The target is a PTS EIIB type-3 domain-containing protein from Erysipelotrichales.

Target sequence: MLRMVICCGGGMSSSVISVQIKKAIEDKGWEDEISVAFMPLLFLVKHQEEFDIAMLCPHTMHHAQEMARKNEIQLPMYVIPARLYGSMNLEYLREDAEDILKIYAETKENPLHFPGEKFLEVKRNTSHRRWIKKHPQAVQD

Starting minibinder sequence: SEELRMKFESDFDHDFYFFLHTMEEIADELGLDDEQEDKFDDEIQKEEKAMIKHYLEVLKMIDELQ

Folding the sequences together gives this model.
């Protein structure tokens, strides 16, 4: 079970986004493979042991950096690309989460981004995995 | 107050999502080629950065008025 939490400034739990994600889990048959919760980033400190990874909305990046500097969060925090925030494509989010967890196991950096990417400057609209398949030169830079 | 901060943050989450979501829908409907899409993405990214900057400025103002 991959336990994901999407963290924004607010909870997003009653939004169109949460309904879309719940439906996508059902449509893919992933109820036994992943779970996706929603909460404000501020609430993560007390709930971080419930999850394997936090998927951060882009505008919470600076708050997450501060929380990490203060050692308030031990959970890997991944700042998602803006275009993935706008689409909330569950398949791409899951792929990025799985690949970020591998990077986190090798590094102690938090919040995280993929090699060759910078926070808030990522233009891709797919997972990193699919992007590098189509653009193999991006990995070398 | 915490209530004011949370209301602002929730409203921004929603507005930012729908801005980006709408831009994706427009790009899909226009059928842009790779060069046109890159220019479109550049202009959208400028607006993304401006929105995030204003979000952070408002949060700072709320925190300073406590």

All structures and binding effects here are model predictions, not experimental findings.

## Step 1: position 56

With leucine 56 to tyrosine, predicted binding improves. Leu56, on the binder's second helix, rests only against the target's His62. Tyrosine lies against His59, His62 and His63 and hydrogen bonds to the backbone of His59 and His62. A ring with a polar tip probably suits this histidine-rich helix. The variant replaces the starting design as the reference.

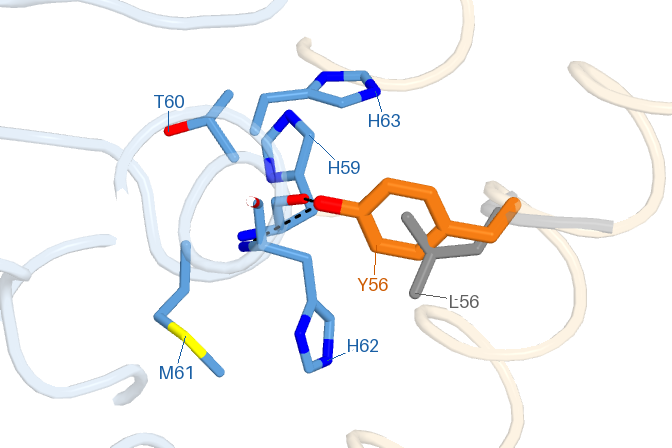
Leucine 56 to tyrosine near target His59, His62 and His63, with the old side chain gray, the new one orange and target residues blue. Here and below, any dashes link polar atoms that lie close in one sampled model; some don't hold up in repeat predictions, and the text doesn't count them.

## Step 2: position 48

Carrying glutamate 48 to methionine, the binder is predicted to bind like the reference. Methionine keeps this second-helix position's contact with the target's Ala82 and also reaches Leu120. Elsewhere, binder Leu20 and Gln45 gain contacts while Tyr56 stops packing against target His59, so the changes may cancel. Glu48 stays.

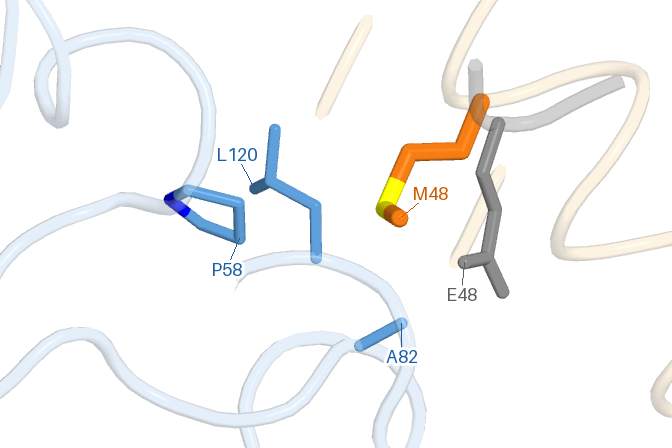
Glutamate 48 to methionine near target Pro58, Ala82 and Leu120.

## Step 3: position 55

Here's what tyrosine 55 to glutamate does: it lowers predicted affinity. The binder's Tyr55 lies against target His59, which glutamate hardly reaches, and neighbouring Tyr56 loses its hydrogen bond to that histidine's backbone. Contacts also shift around binder Asp13 and Glu24. The lost ring packing is a likely cause, and Tyr55 is retained.

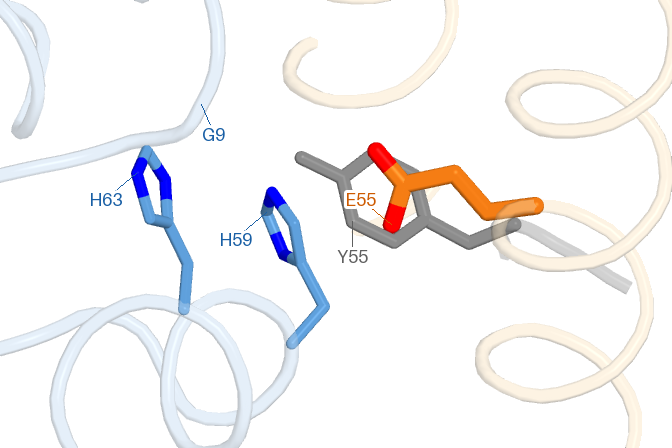
Tyrosine 55 to glutamate near target Gly9, His59 and His63.

## Step 4: position 13

Think of aspartate 13 to serine as a large downgrade to predicted binding. Asp13, on the binder's first helix, nestles against the target's Cys8, Gly9 and Met12 and hydrogen bonds to His59 and the backbone of Gly9 and Gly10. Serine preserves the bonds to Gly9 and His59, but loses the Gly10 bond and the packing. A small hydroxyl seems a poor substitute for a carboxylate fitted into this glycine-rich loop. The reference keeps Asp13.

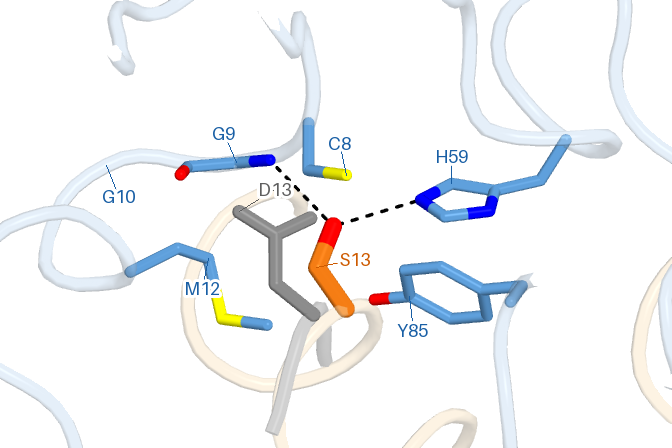
Aspartate 13 to serine among target Cys8, Gly9, Gly10, Met12, His59 and Tyr85.

## Step 5: position 17

With tyrosine 17 to glycine in place, predicted binding falls sharply. The binder's Tyr17 covers target Ile17, Tyr85 and Gly86 and hydrogen bonds to Gln20. Glycine only grazes Tyr85, and binder Asp13 and Tyr56 each lose part of their hold. Removing the ring probably leaves a hydrophobic gap, and glycine may also loosen the first helix. The replacement is dropped.

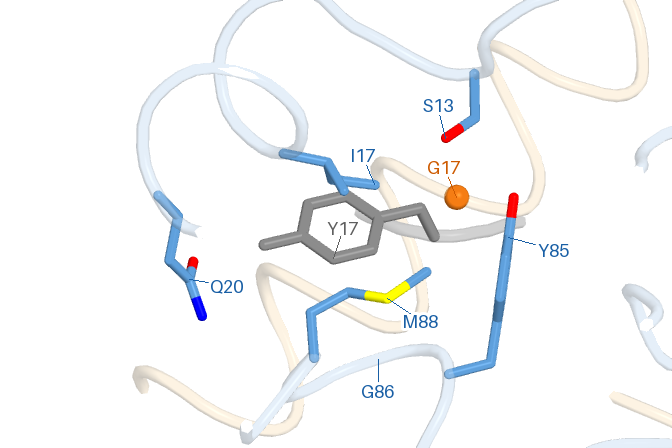
Tyrosine 17 to glycine near target Ile17, Gln20, Tyr85 and Gly86.

## Step 6: positions 48 and 55

With glutamate 48 to arginine and tyrosine 55 to tryptophan together, predicted binding weakens greatly. The original side chains meet target Ala82 and His59, respectively, but the variant cannot be placed reliably on the target, so its contacts are unknown. Reversed charge or a bulkier ring could be responsible, and neither is tested alone. Both are discarded.

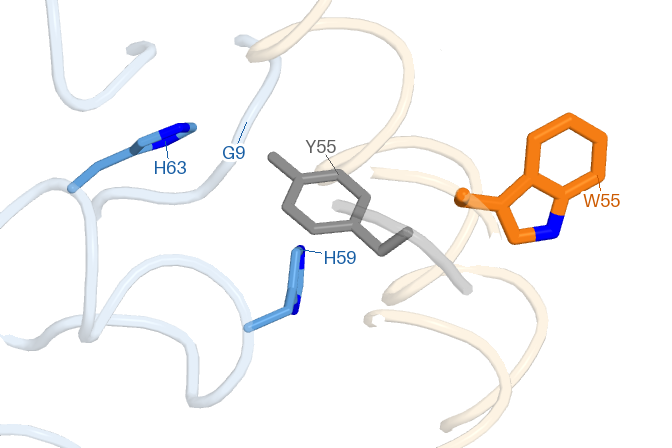
Tyrosine 55 to tryptophan, with the variant overlaid on the earlier design's pose, near target Gly9, His59 and His63.

## Step 7: position 9

Carrying glutamate 9 to proline, the binder is predicted to bind far worse than the reference. Its Glu9 touches target Gly9, while the proline variant has no dependable bound position to inspect. Proline lacks the backbone amide hydrogen that a helix needs, so it may distort the first helix a turn before Asp13. Glu9 remains.

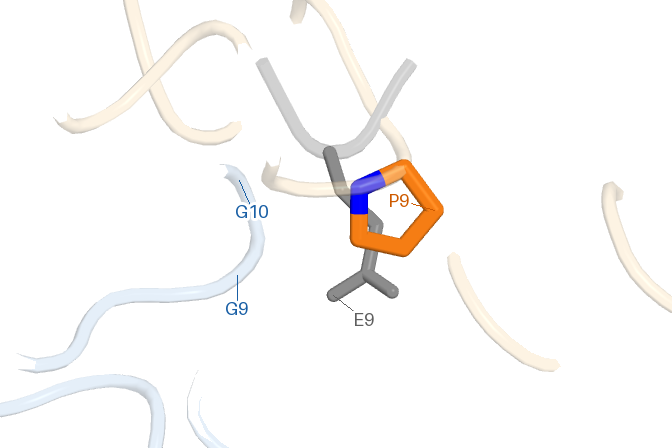
Glutamate 9 to proline, with the variant overlaid on the earlier design's pose, near target Gly9 and Gly10.

## Step 8: position 12

Here's what phenylalanine 12 to tyrosine does: it reduces predicted affinity. Either ring sits against the target's His59, and the added hydroxyl finds no hydrogen-bond partner on the target. Binder Tyr56 stops packing against His59, while Leu20 and Tyr55 gain contacts. These shifts do not clearly explain the loss, though burying an unpaired hydroxyl could be costly. Phe12 is kept.

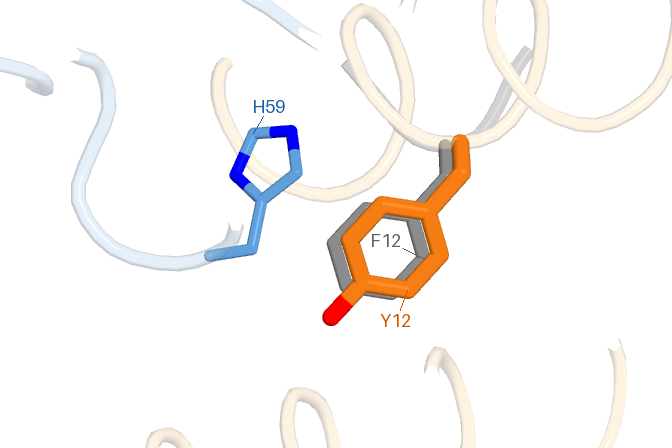
Phenylalanine 12 to tyrosine beside target His59.

## Step 9: positions 17 and 20

Think of tyrosine 17 to phenylalanine with leucine 20 to isoleucine as an upgrade to predicted binding. Phe17 gives up the hydrogen bond to target Gln20 but still covers Ile17, Tyr85 and Gly86. Ile20, a turn along the first helix, keeps leucine's contact with target Ala82 and adds Gly86. Binder Lys49 now touches target Glu121, while Ile52 leaves Pro58. A closer nonpolar fit is plausible, but neither replacement can be credited alone. Both enter the reference.

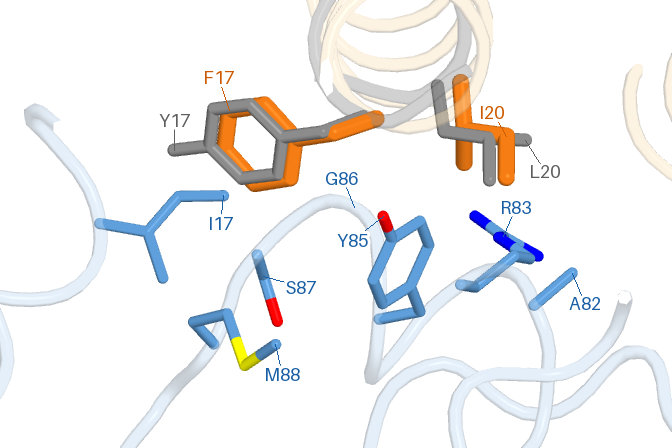
Tyrosine 17 to phenylalanine and leucine 20 to isoleucine near target Ile17, Ala82, Tyr85 and Gly86.

## Step 10: position 9

With glutamate 9 to glutamine in place, predicted binding stays level. The similarly shaped amide touches target Gly9 just as glutamate does. Charge therefore seems unimportant here, consistent with proline acting through the backbone. The reference is unchanged.

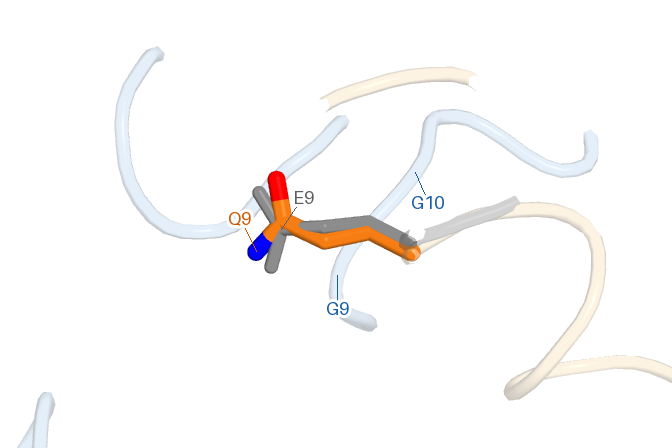
Glutamate 9 to glutamine beside target Gly9 and Gly10.

## Step 11: position 41

With aspartate 41 to tryptophan, predicted binding improves. Asp41, on the binder's second helix, forms a salt bridge with target Arg83 and touches Lys123. Tryptophan gives up the bridge and lies against both residues, and binder Ile52 regains target Pro58. The broad indole may suit their long side chains and positive charges, while binder Glu24 and Glu37 supply salt bridges to Arg83. This variant becomes the reference.

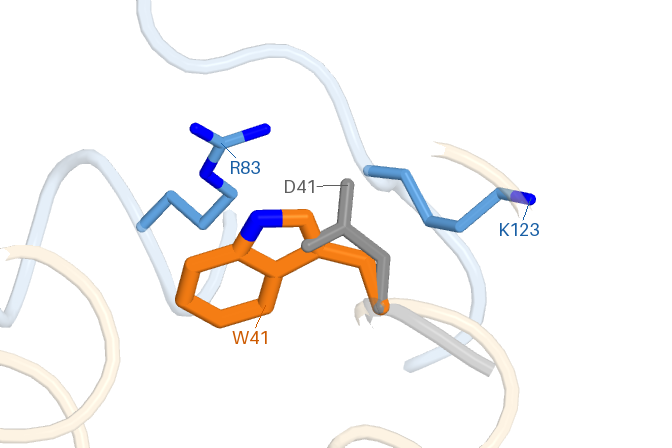
Aspartate 41 to tryptophan beside target Arg83 and Lys123.

## Step 12: position 13

Carrying aspartate 13 to glutamate, the binder is predicted to bind worse than the reference. Glutamate touches target Cys8 and Gly10 and keeps the Gly10 backbone bond, but loses the hydrogen bonds to Gly9 and His59 and the packing against Gly9 and Met12. Together with serine, this suggests that the loop needs aspartate's length as well as its charge. Asp13 stays.

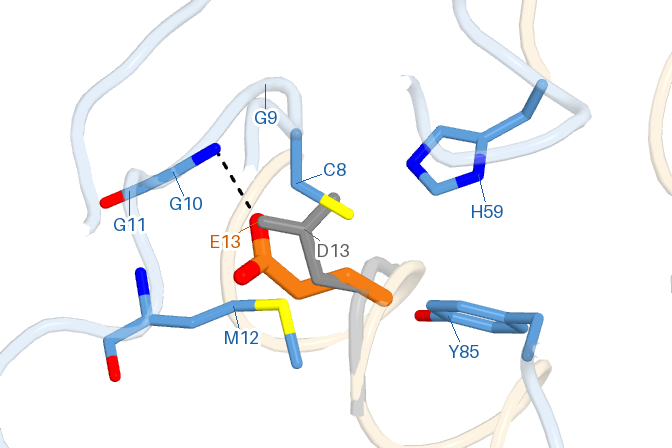
Aspartate 13 to glutamate among target Cys8, Gly9, Gly10, Met12 and His59.

## Step 13: position 17

Here's what phenylalanine 17 to valine does: it lowers predicted affinity. Valine still meets target Ile17, Tyr85 and Gly86, but binder His21 loses its hydrogen bond to the Gly86 backbone, and Glu24 its bond to target Asn125. As with glycine, a smaller residue probably fills this site less well than a ring. Phe17 is retained.

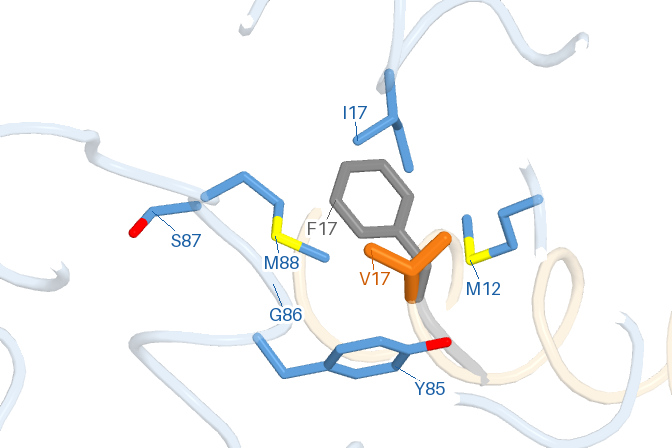
Phenylalanine 17 to valine near target Ile17, Tyr85 and Gly86.

## Step 14: position 9

Think of glutamate 9 to glutamine, now alongside Trp41, as neutral for predicted binding. Both side chains again rest against target Gly9, so the result matches step 10. The reference keeps Glu9.

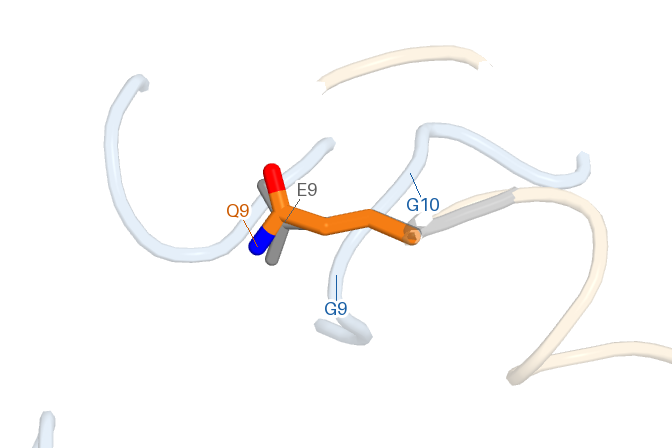
Glutamate 9 to glutamine next to target Gly9 and Gly10.

## Step 15: position 21

With histidine 21 to arginine in place, predicted binding stays about level. The binder's His21 hydrogen bonds to the backbone of target Gly86. Arginine preserves that bond and also reaches Gln20 and the Ser87 backbone. These additions may only offset the cost of ordering and desolvating a long, charged side chain. His21 remains.

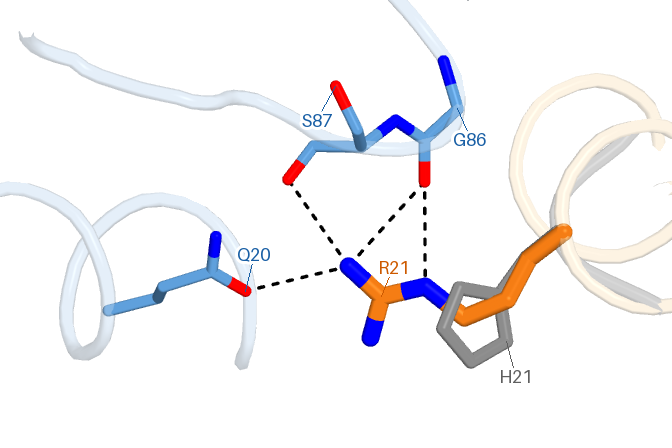
Histidine 21 to arginine near target Gln20, Gly86 and Ser87.

## Step 16: position 10

With serine 10 to threonine, predicted binding holds steady. Either residue on the binder's first helix merely brushes target Gly10, so the extra methyl group apparently has little to engage. The replacement is not carried forward.

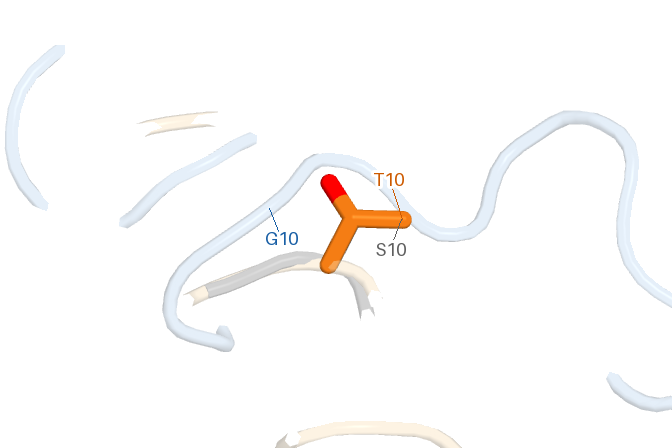
Serine 10 to threonine beside target Gly10.

## Step 17: positions 9 and 10

Carrying glutamate 9 to glutamine and serine 10 to threonine, the binder is predicted to bind much like the reference. Gln9 maintains the contact with target Gly9. Thr10 now hydrogen bonds to the backbone of target Gly11, and binder Met6 touches target Gly10. These contacts bring no clear gain, perhaps because they lie at the interface's edge. Neither replacement is kept.

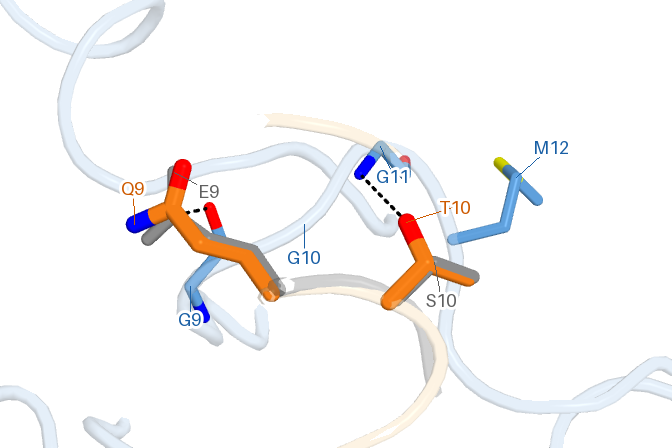
Glutamate 9 to glutamine and serine 10 to threonine near target Gly9, Gly10, Gly11 and Met12.

## Step 18: position 55

Here's what tyrosine 55 to leucine does: it reduces predicted affinity. Leucine still touches target His59, and binder Asp42 gains packing against target Lys123, but Tyr56 loses its hydrogen bond to the His62 backbone. Glutamate at position 55 also costs Tyr56 a backbone bond, suggesting that the Tyr55 ring helps seat its neighbour. Tyr55 stays.

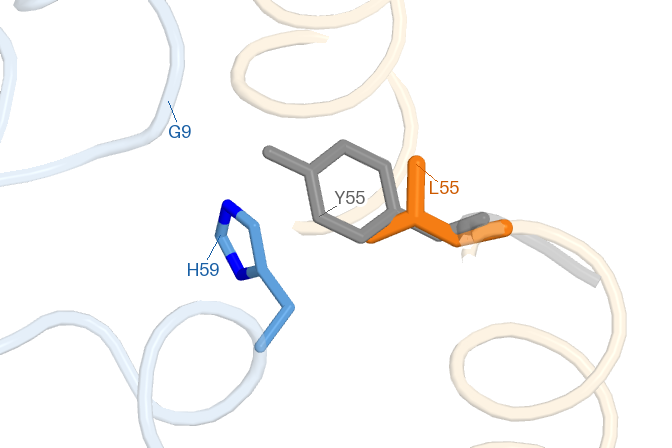
Tyrosine 55 to leucine near target Gly9 and His59.

## The resulting design

The best design is the reference from step 11, carrying tyrosine 17 to phenylalanine, leucine 20 to isoleucine, aspartate 41 to tryptophan and leucine 56 to tyrosine. It is predicted to bind far better than the start, with a confidently modelled interface.

Final sequence: SEELRMKFESDFDHDFFFFIHTMEEIADELGLDDEQEDKFWDEIQKEEKAMIKHYYEVLKMIDELQ

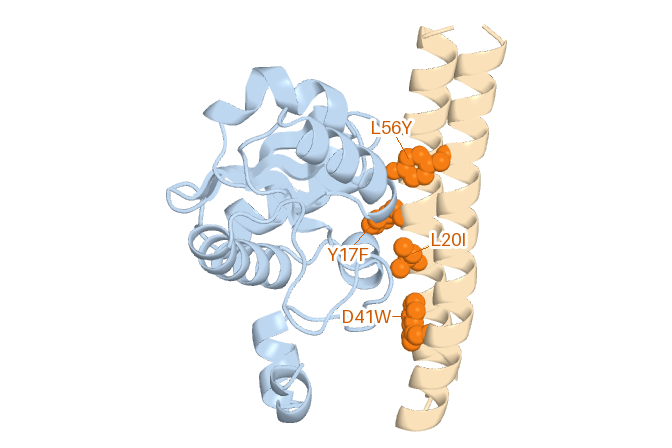
The whole final complex, with the target pale blue, the binder pale orange and side chains that differ from the start as orange spheres.

## What the predictions favor

At the target's glycine-rich loop, the predictions favor aspartate at binder position 13, where serine and glutamate both fit less well. Around the target's His59, His62 and His63, they favor aromatic rings: Phe12, Tyr55 and Tyr56. Over the target's Ile17, Ala82, Tyr85 and Gly86, they favor a ring at binder position 17, with Phe17 and Ile20 the best pair tried.

Against the target's Arg83 and Lys123, Trp41 is preferred to aspartate. The binder's Glu24, Glu37, Asp38 and Asp42 form salt bridges with that basic patch, although their importance is untested. Glutamine at binder position 9, threonine at 10, arginine at 21 and methionine at 48 are tolerated without predicted benefit, even where they add contacts.

The predictions argue against proline at binder position 9, tyrosine at 12, small residues at 17, glutamate or leucine at 55, and the combination of Arg48 with Trp55.